# Editing a nanobody against an arthropod guanine nucleotide exchange factor

An isoleucine on a β-strand lies at the centre of this site, offering its backbone for hydrogen bonds and its side chain for packing. It belongs to the target, an arthropod guanine nucleotide exchange factor, possibly shown here as a single domain.

Target sequence: MEVLEATDMPLAGKMQVDPVCHREFVRWQEKPCVDNREDLFVARLYREDVLPCLHFPNSHLAAQVLRAIEENCITIEAVTAANPFPRRCSLLEASRVCQYRMRLGDSGAPWHHISQLCRNRITSVCDLFCYLRYIQQGLVRSSLQEMYWEVMRRRRSVALARLGLPSC

Starting nanobody: EVQLVESGGGLVQAGGSLRLSCAASGFTIRFSDVTWYRQAPGKEREWVAAIDFKGSTKYADSVKGRFTISRDNSKNTVYLQMNSLKPEDTAVYYCNVETSPLSSPRFSYWGQGTQVTVSS

A model of the two together, with the target as the first chain:
Amino acid sequence: MEVLEATDMPLAGKMQVDPVCHREFVRWQEKPCVDNREDLFVARLYREDVLPCLHFPNSHLAAQVLRAIEENCITIEAVTAANPFPRRCSLLEASRVCQYRMRLGDSGAPWHHISQLCRNRITSVCDLFCYLRYIQQGLVRSSLQEMYWEVMRRRRSVALARLGLPSC
Amino acid sequence: EVQLVESGGGLVQAGGSLRLSCAASGFTIRFSDVTWYRQAPGKEREWVAAIDFKGSTKYADSVKGRFTISRDNSKNTVYLQMNSLKPEDTAVYYCNVETSPLSSPRFSYWGQGTQVTVSS
């Protein structure tokens, strides 16, 4: 079977996989644990995708964001009140139009105002973790090959968000 | 586009009843937690009632026994039945939706509010 497309579908016989990354993924998904940062695949995701994407000027708050993503306790809300002036983006430590606010914990945790770009970076990492959790929970019915390429697509989205580029 | 639209508010005499609706579009509320809040003039917004995606409900002490929150996932709508209304229930009522606890991040959405006025 051979599928030749220029866009977003992997092709048997014409697509090249990174054999190290693919082997690491295959091994990880046999006994998946997103929390195991010593696993080669998980370590690769942190080194290459997660940590670079969540590297913000406010390093203390950035660390809290990572923990909230790992604990699945982050909430994002659009700021609907009129706000005619830019305000300090908590993560960038710079004046921006902050269209969103984030809460890093339960309903009692404080809100932090963030820009659209910060929201996009955070959401892309959340989406990656979410899919890995679905695999861990046995909720994904896709083939091994389909799972691998879906993870790679989400990794691509993390990279694009880090660069401030739209997802395709 | 995600929208929440509250409706069903109005003027009612003390002891009367109203049924508020919170209708969602642009996403399904099937996996969402929904909370009603209210805000009277000069007061802070206060929590009133909540229903999670499994149907479990909670109520503020001030409304227990008088208000009932329910959901109809087929209509993508949550309701607040308000009975035995008192003048102190006068407020703008807001619907808040927090999306799926199965995904990350959770998104929080608010409607514009619906006015409830209870006259003596």

Numbering runs sequentially along each chain rather than following an antibody scheme. The nanobody's CDR3 loop pairs with the target strand at I74 and I76 and reaches across to a neighbouring helix. Each candidate is compared with the parent, the best design so far. All structures and outcomes here come from computation, and none from measurement.

Candidate 1. P101→R + S108→D is a large predicted loss for binding. In the parent, P101 only grazes target N72, while S108 hydrogen-bonds to target E77. The candidate has no reliable pose. Aspartate beside that glutamate could be repelled, but the two edits cannot be separated.

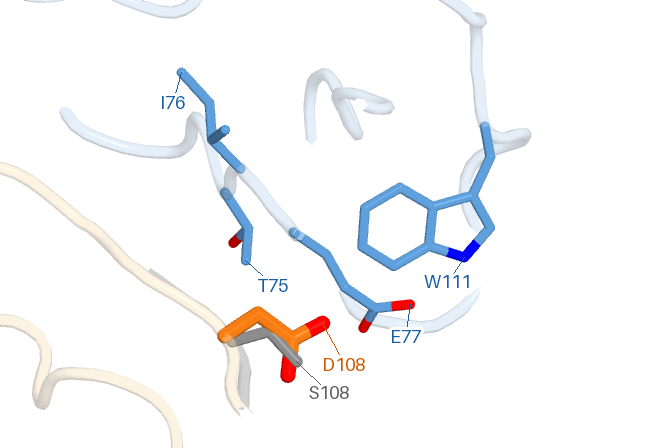
S108→D laid onto the parent's pose, with the old side chain gray, the new one orange, and target T75, I76, E77 and W111 blue. In every panel, a dashed line is a polar contact in that particular model; some don't hold up in repeat predictions, and the text doesn't count them.

Candidate 2. R106→V is flagged as sharply down in predicted affinity. R106 pairs its backbone with target I74 and I76 and rests against T75. Valine could make the same backbone bonds, yet the pose becomes uncertain, suggesting that the long side chain contributes too.

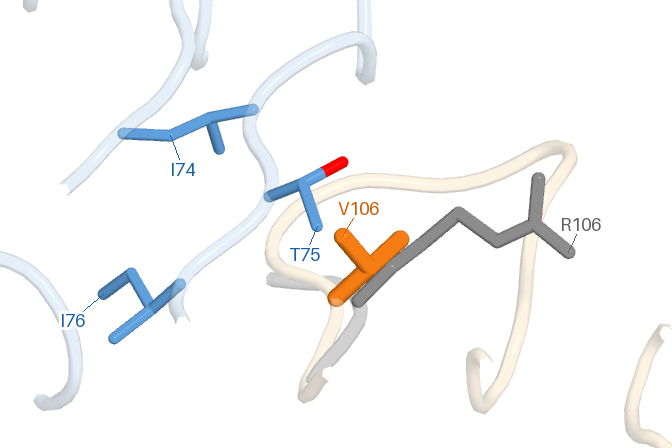
R106→V laid onto the parent's pose beside target I74, T75 and I76.

Candidate 3. Per the model, L102→D + F107→Y probably lowers affinity greatly. L102 makes a backbone hydrogen bond to target Y134, and F107 lies against target I76 and R119. Both edits add polarity, but without a dependable pose neither can be singled out.

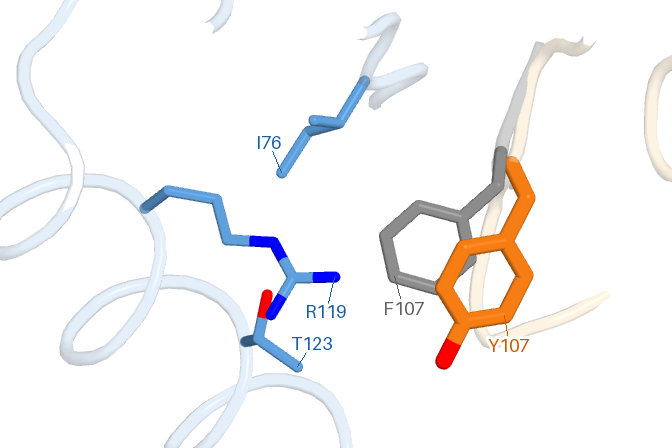
F107→Y laid onto the parent's pose among target I76, R119 and T123.

Candidate 4. E98→R + S108→D is a large computed loss for binding. E98 forms a salt bridge with target R103, and S108 bonds to target E77. Each edit would bring like charges together, which may be why no convincing complex emerges.

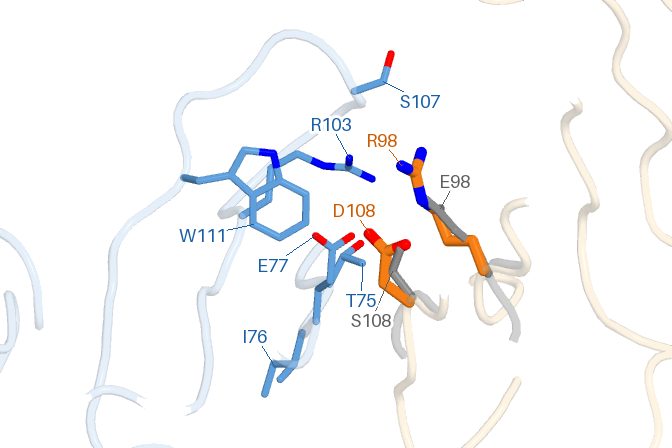
E98→R + S108→D laid onto the parent's pose near target E77 and R103.

Candidate 5. For E98→R alone, predicted affinity is steeply down. The nanobody can no longer be placed with confidence, so this reversal is harmful even without S108→D. The likely reason is that attraction to target R103 turns into repulsion.

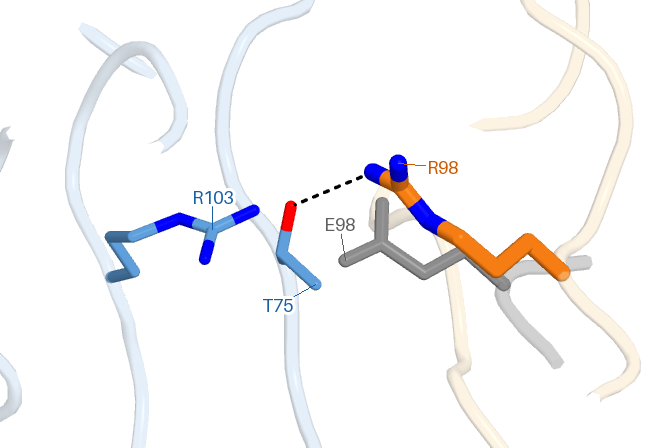
E98→R with target T75 and R103.

Candidate 6. The model suggests that S104→K + S108→Y greatly lowers affinity. S104 hydrogen-bonds to target N72 and sits against C126, while S108 engages target E77. The pose is unresolved, perhaps because larger side chains do not fit where one or both serines sit.

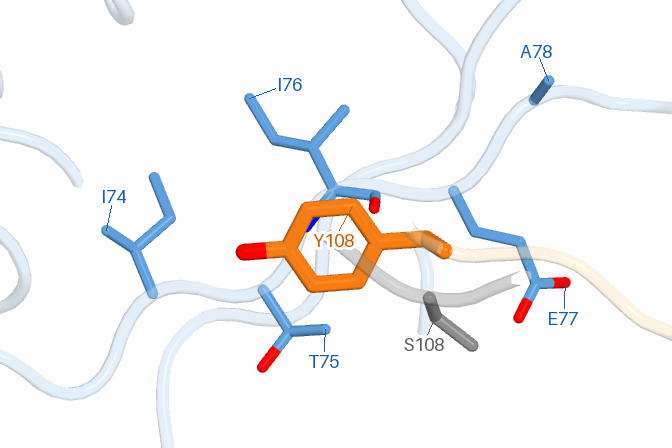
S108→Y laid onto the parent's pose along target I74 to A78.

Candidate 7. S104→A is a predicted loss for binding, though milder than the preceding ones. Alanine stays small but lacks the hydroxyl that can bond to target N72. With the pose again uncertain, that missing bond is a plausible explanation.

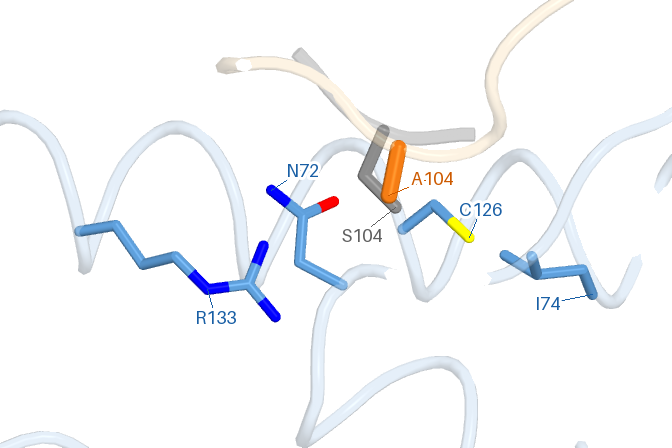
S104→A with target N72, I74, C126 and R133.

Candidate 8. S103→Q + P105→L sends computed affinity far down. S103 only brushes the target, whereas P105 nestles among target I74, I76, T123 and C126. No firm pose results. Losing the compact, rigid proline is the natural suspect, although it is not tested alone.

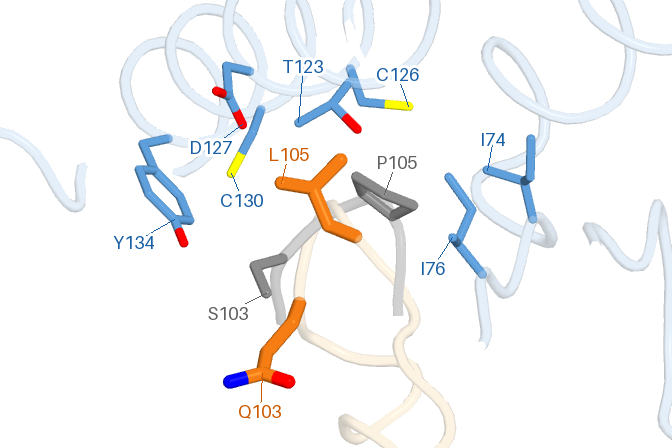
S103→Q + P105→L laid onto the parent's pose near target I74, I76, T123, C126 and Y134.

Candidate 9. Per the model, E98→Y + R106→W probably weakens binding severely. Tyrosine cannot keep the salt bridge to target R103, and tryptophan puts a broad ring where arginine lies against target T75. Either could explain the lack of a trustworthy pose.

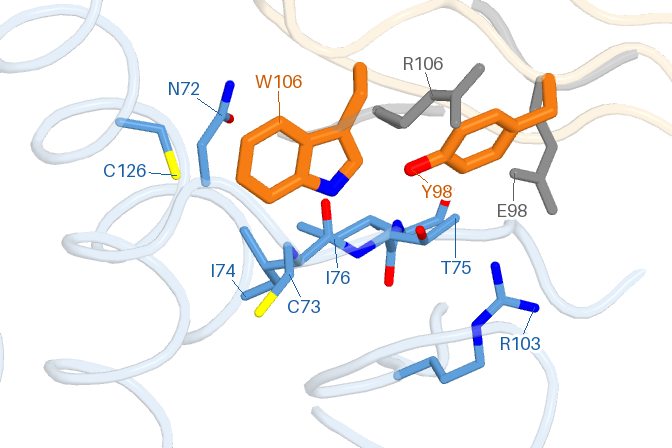
E98→Y + R106→W laid onto the parent's pose near target I74, T75, I76 and R103.

Candidate 10. P105→W + S108→R is a large modelled loss for binding. Tryptophan may overfill the proline's niche between target strand and helix. Arginine might in principle pair with target E77, the serine's partner, but no reliable complex appears to support that.

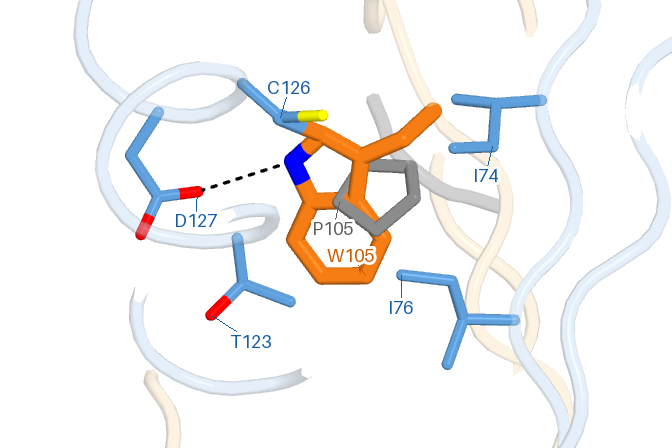
P105→W with target I74, I76, T123, C126 and D127.

Candidate 11. S103→N + F107→E is flagged as far down in predicted affinity. S103 has little contact to lose, but F107 covers target I76 and R119. The new placement is uncertain, and a carboxylate probably suits the nonpolar isoleucine poorly.

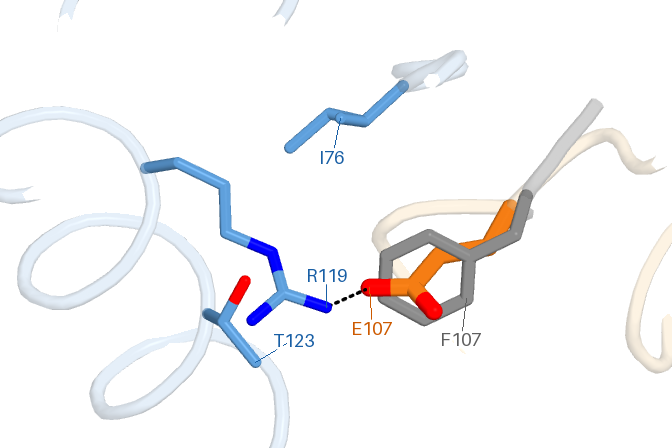
F107→E with target I76, R119 and T123.

Candidate 12. Per the model, P101→R + F107→Y probably boosts affinity, and this candidate becomes the parent. R101 makes a backbone hydrogen bond to target N72, which proline only grazed. Y107 still packs against target I76, though no longer against R119. Neither edit can claim the gain alone. Their success together does shift suspicion in candidates 1 and 3 toward the accompanying aspartates.

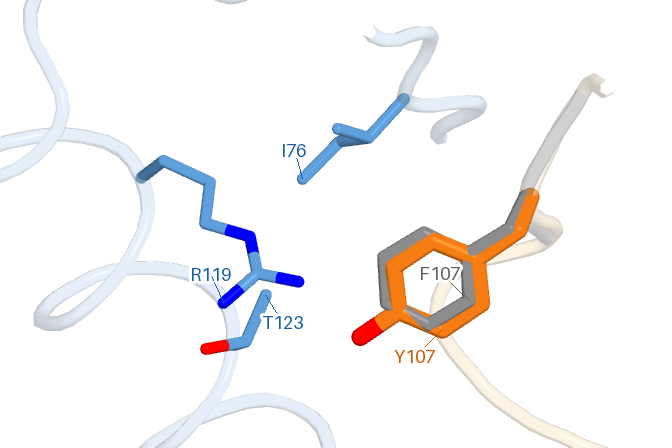
F107→Y with target I76, R119 and T123.

Candidate 13. S103→E is a predicted gain for binding and is carried forward. Like serine, glutamate only skims target N72, C130 and Y134, so the contacts do not explain the improvement.

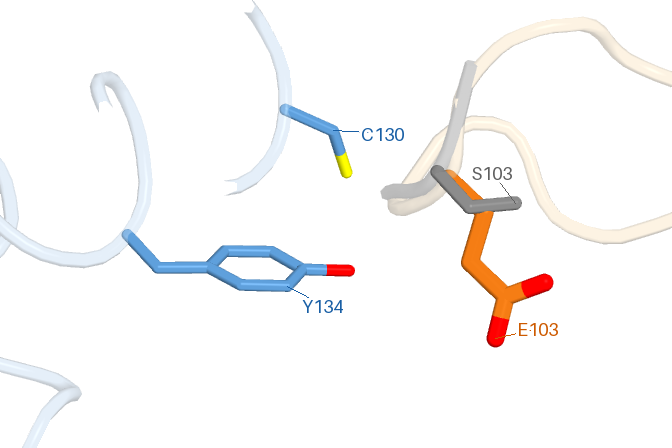
S103→E with target C130 and Y134.

Candidate 14. With F31→N + Y107→W, predicted affinity is up, and both edits join the parent. Where tyrosine packs only against target I76, tryptophan also reaches Y100, R119 and T123, spanning strand and helix. Binder position 31, in CDR1, makes no lasting contact before or after. The larger ring is the likelier cause, but it is not isolated.

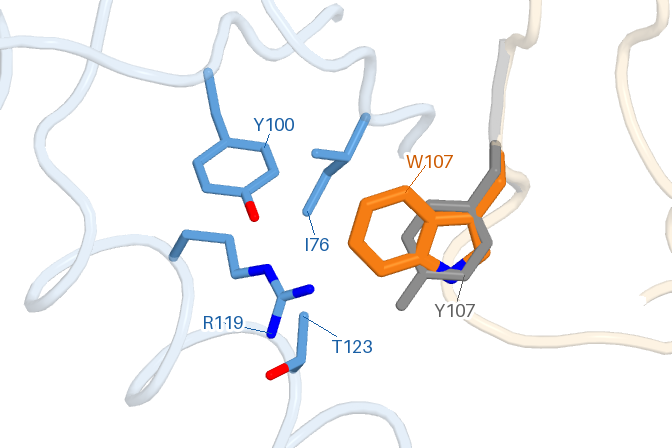
Y107→W with target I76, Y100, R119 and T123.

Candidate 15. The model indicates that L102→S + S108→Q probably lowers affinity greatly. S102 loses the backbone bond to target Y134. Q108 keeps its backbone pairing with target I76 and touches T75 and E77, but drops the hydrogen bond to E77. The binder's framework residue W110 also stops packing against that glutamate, so the disturbance extends beyond the edited positions.

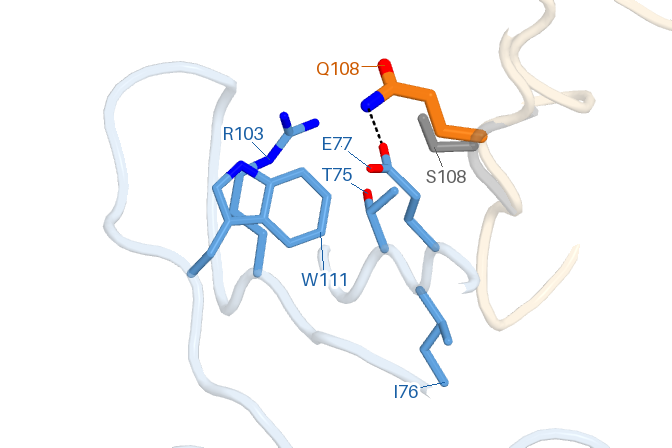
S108→Q with target T75, I76, E77, R103 and W111.

Candidate 16. L102→V + S108→N is a large predicted loss for binding. N108 retains serine's contacts with target I76 and E77, yet V102 loses the bond to target Y134, and binder W110 again loses its packing against E77. These two losses, shared with candidate 15, may underlie both results.

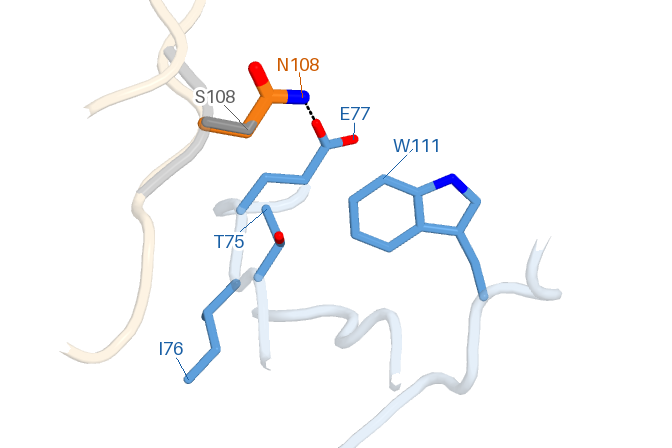
S108→N with target T75, I76, E77 and W111.

Candidate 17. N96→K + S108→W takes computed affinity sharply down. N96 lies at the fringe of target E77, while S108 bonds to it directly. No dependable pose is found. Any attraction from lysine may be outweighed by tryptophan crowding the strand.

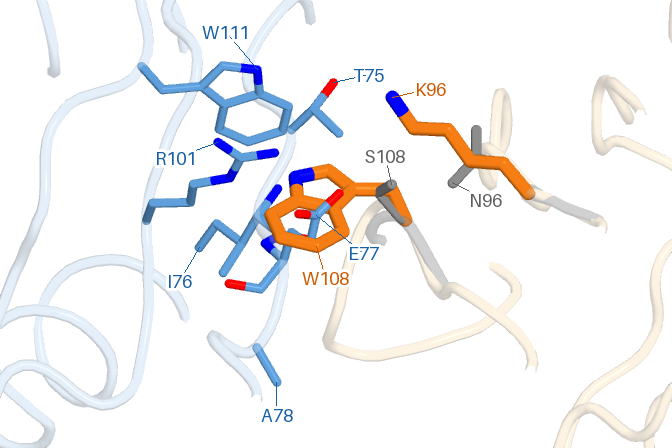
N96→K + S108→W laid onto the parent's pose near target I76, E77, R101 and W111.

The best design overall is candidate 14, which carries F31→N + P101→R + S103→E + F107→W. It is predicted to bind far better than the starting nanobody, and its interface is modelled with confidence.

Final nanobody: EVQLVESGGGLVQAGGSLRLSCAASGFTIRNSDVTWYRQAPGKEREWVAAIDFKGSTKYADSVKGRFTISRDNSKNTVYLQMNSLKPEDTAVYYCNVETSRLESPRWSYWGQGTQVTVSS

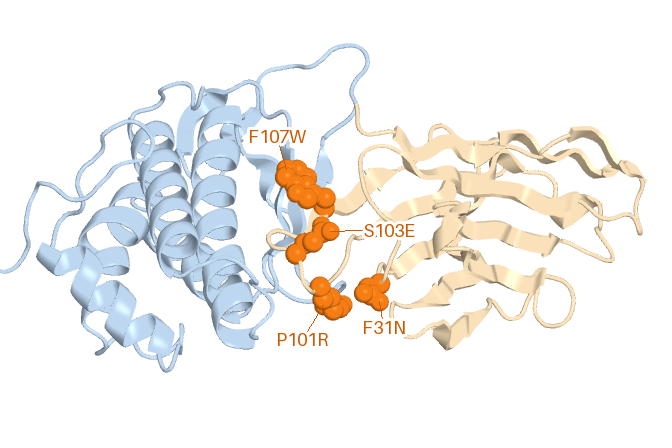
The whole final complex, with the target pale blue, the binder pale orange and the side chains that differ from the start as orange spheres.

For this target, the predictions favor a CDR3 whose backbone at R106 and S108 pairs with the target strand at I74 and I76. They favor compact proline at binder position 105 and a large aromatic at 107, with tryptophan packing most widely. Around that core, they prefer an acid at 98 facing target R103, leucine at 102 beside target Y134, and small hydroxyl side chains at 104 and 108. In the final model, S104 bonds to target N72 and R133, while S108 and framework W110 hold target E77.

The lightly touching binder positions leave room for change, with glutamate favored at 103 and arginine at 101 part of an improving pair. The predictions argue against arginine at 98, alanine at 104 and valine at 106. With less certainty, because those edits come in pairs, they also discourage bulk at 104 or 105, an acid at 107, and replacing L102 or S108.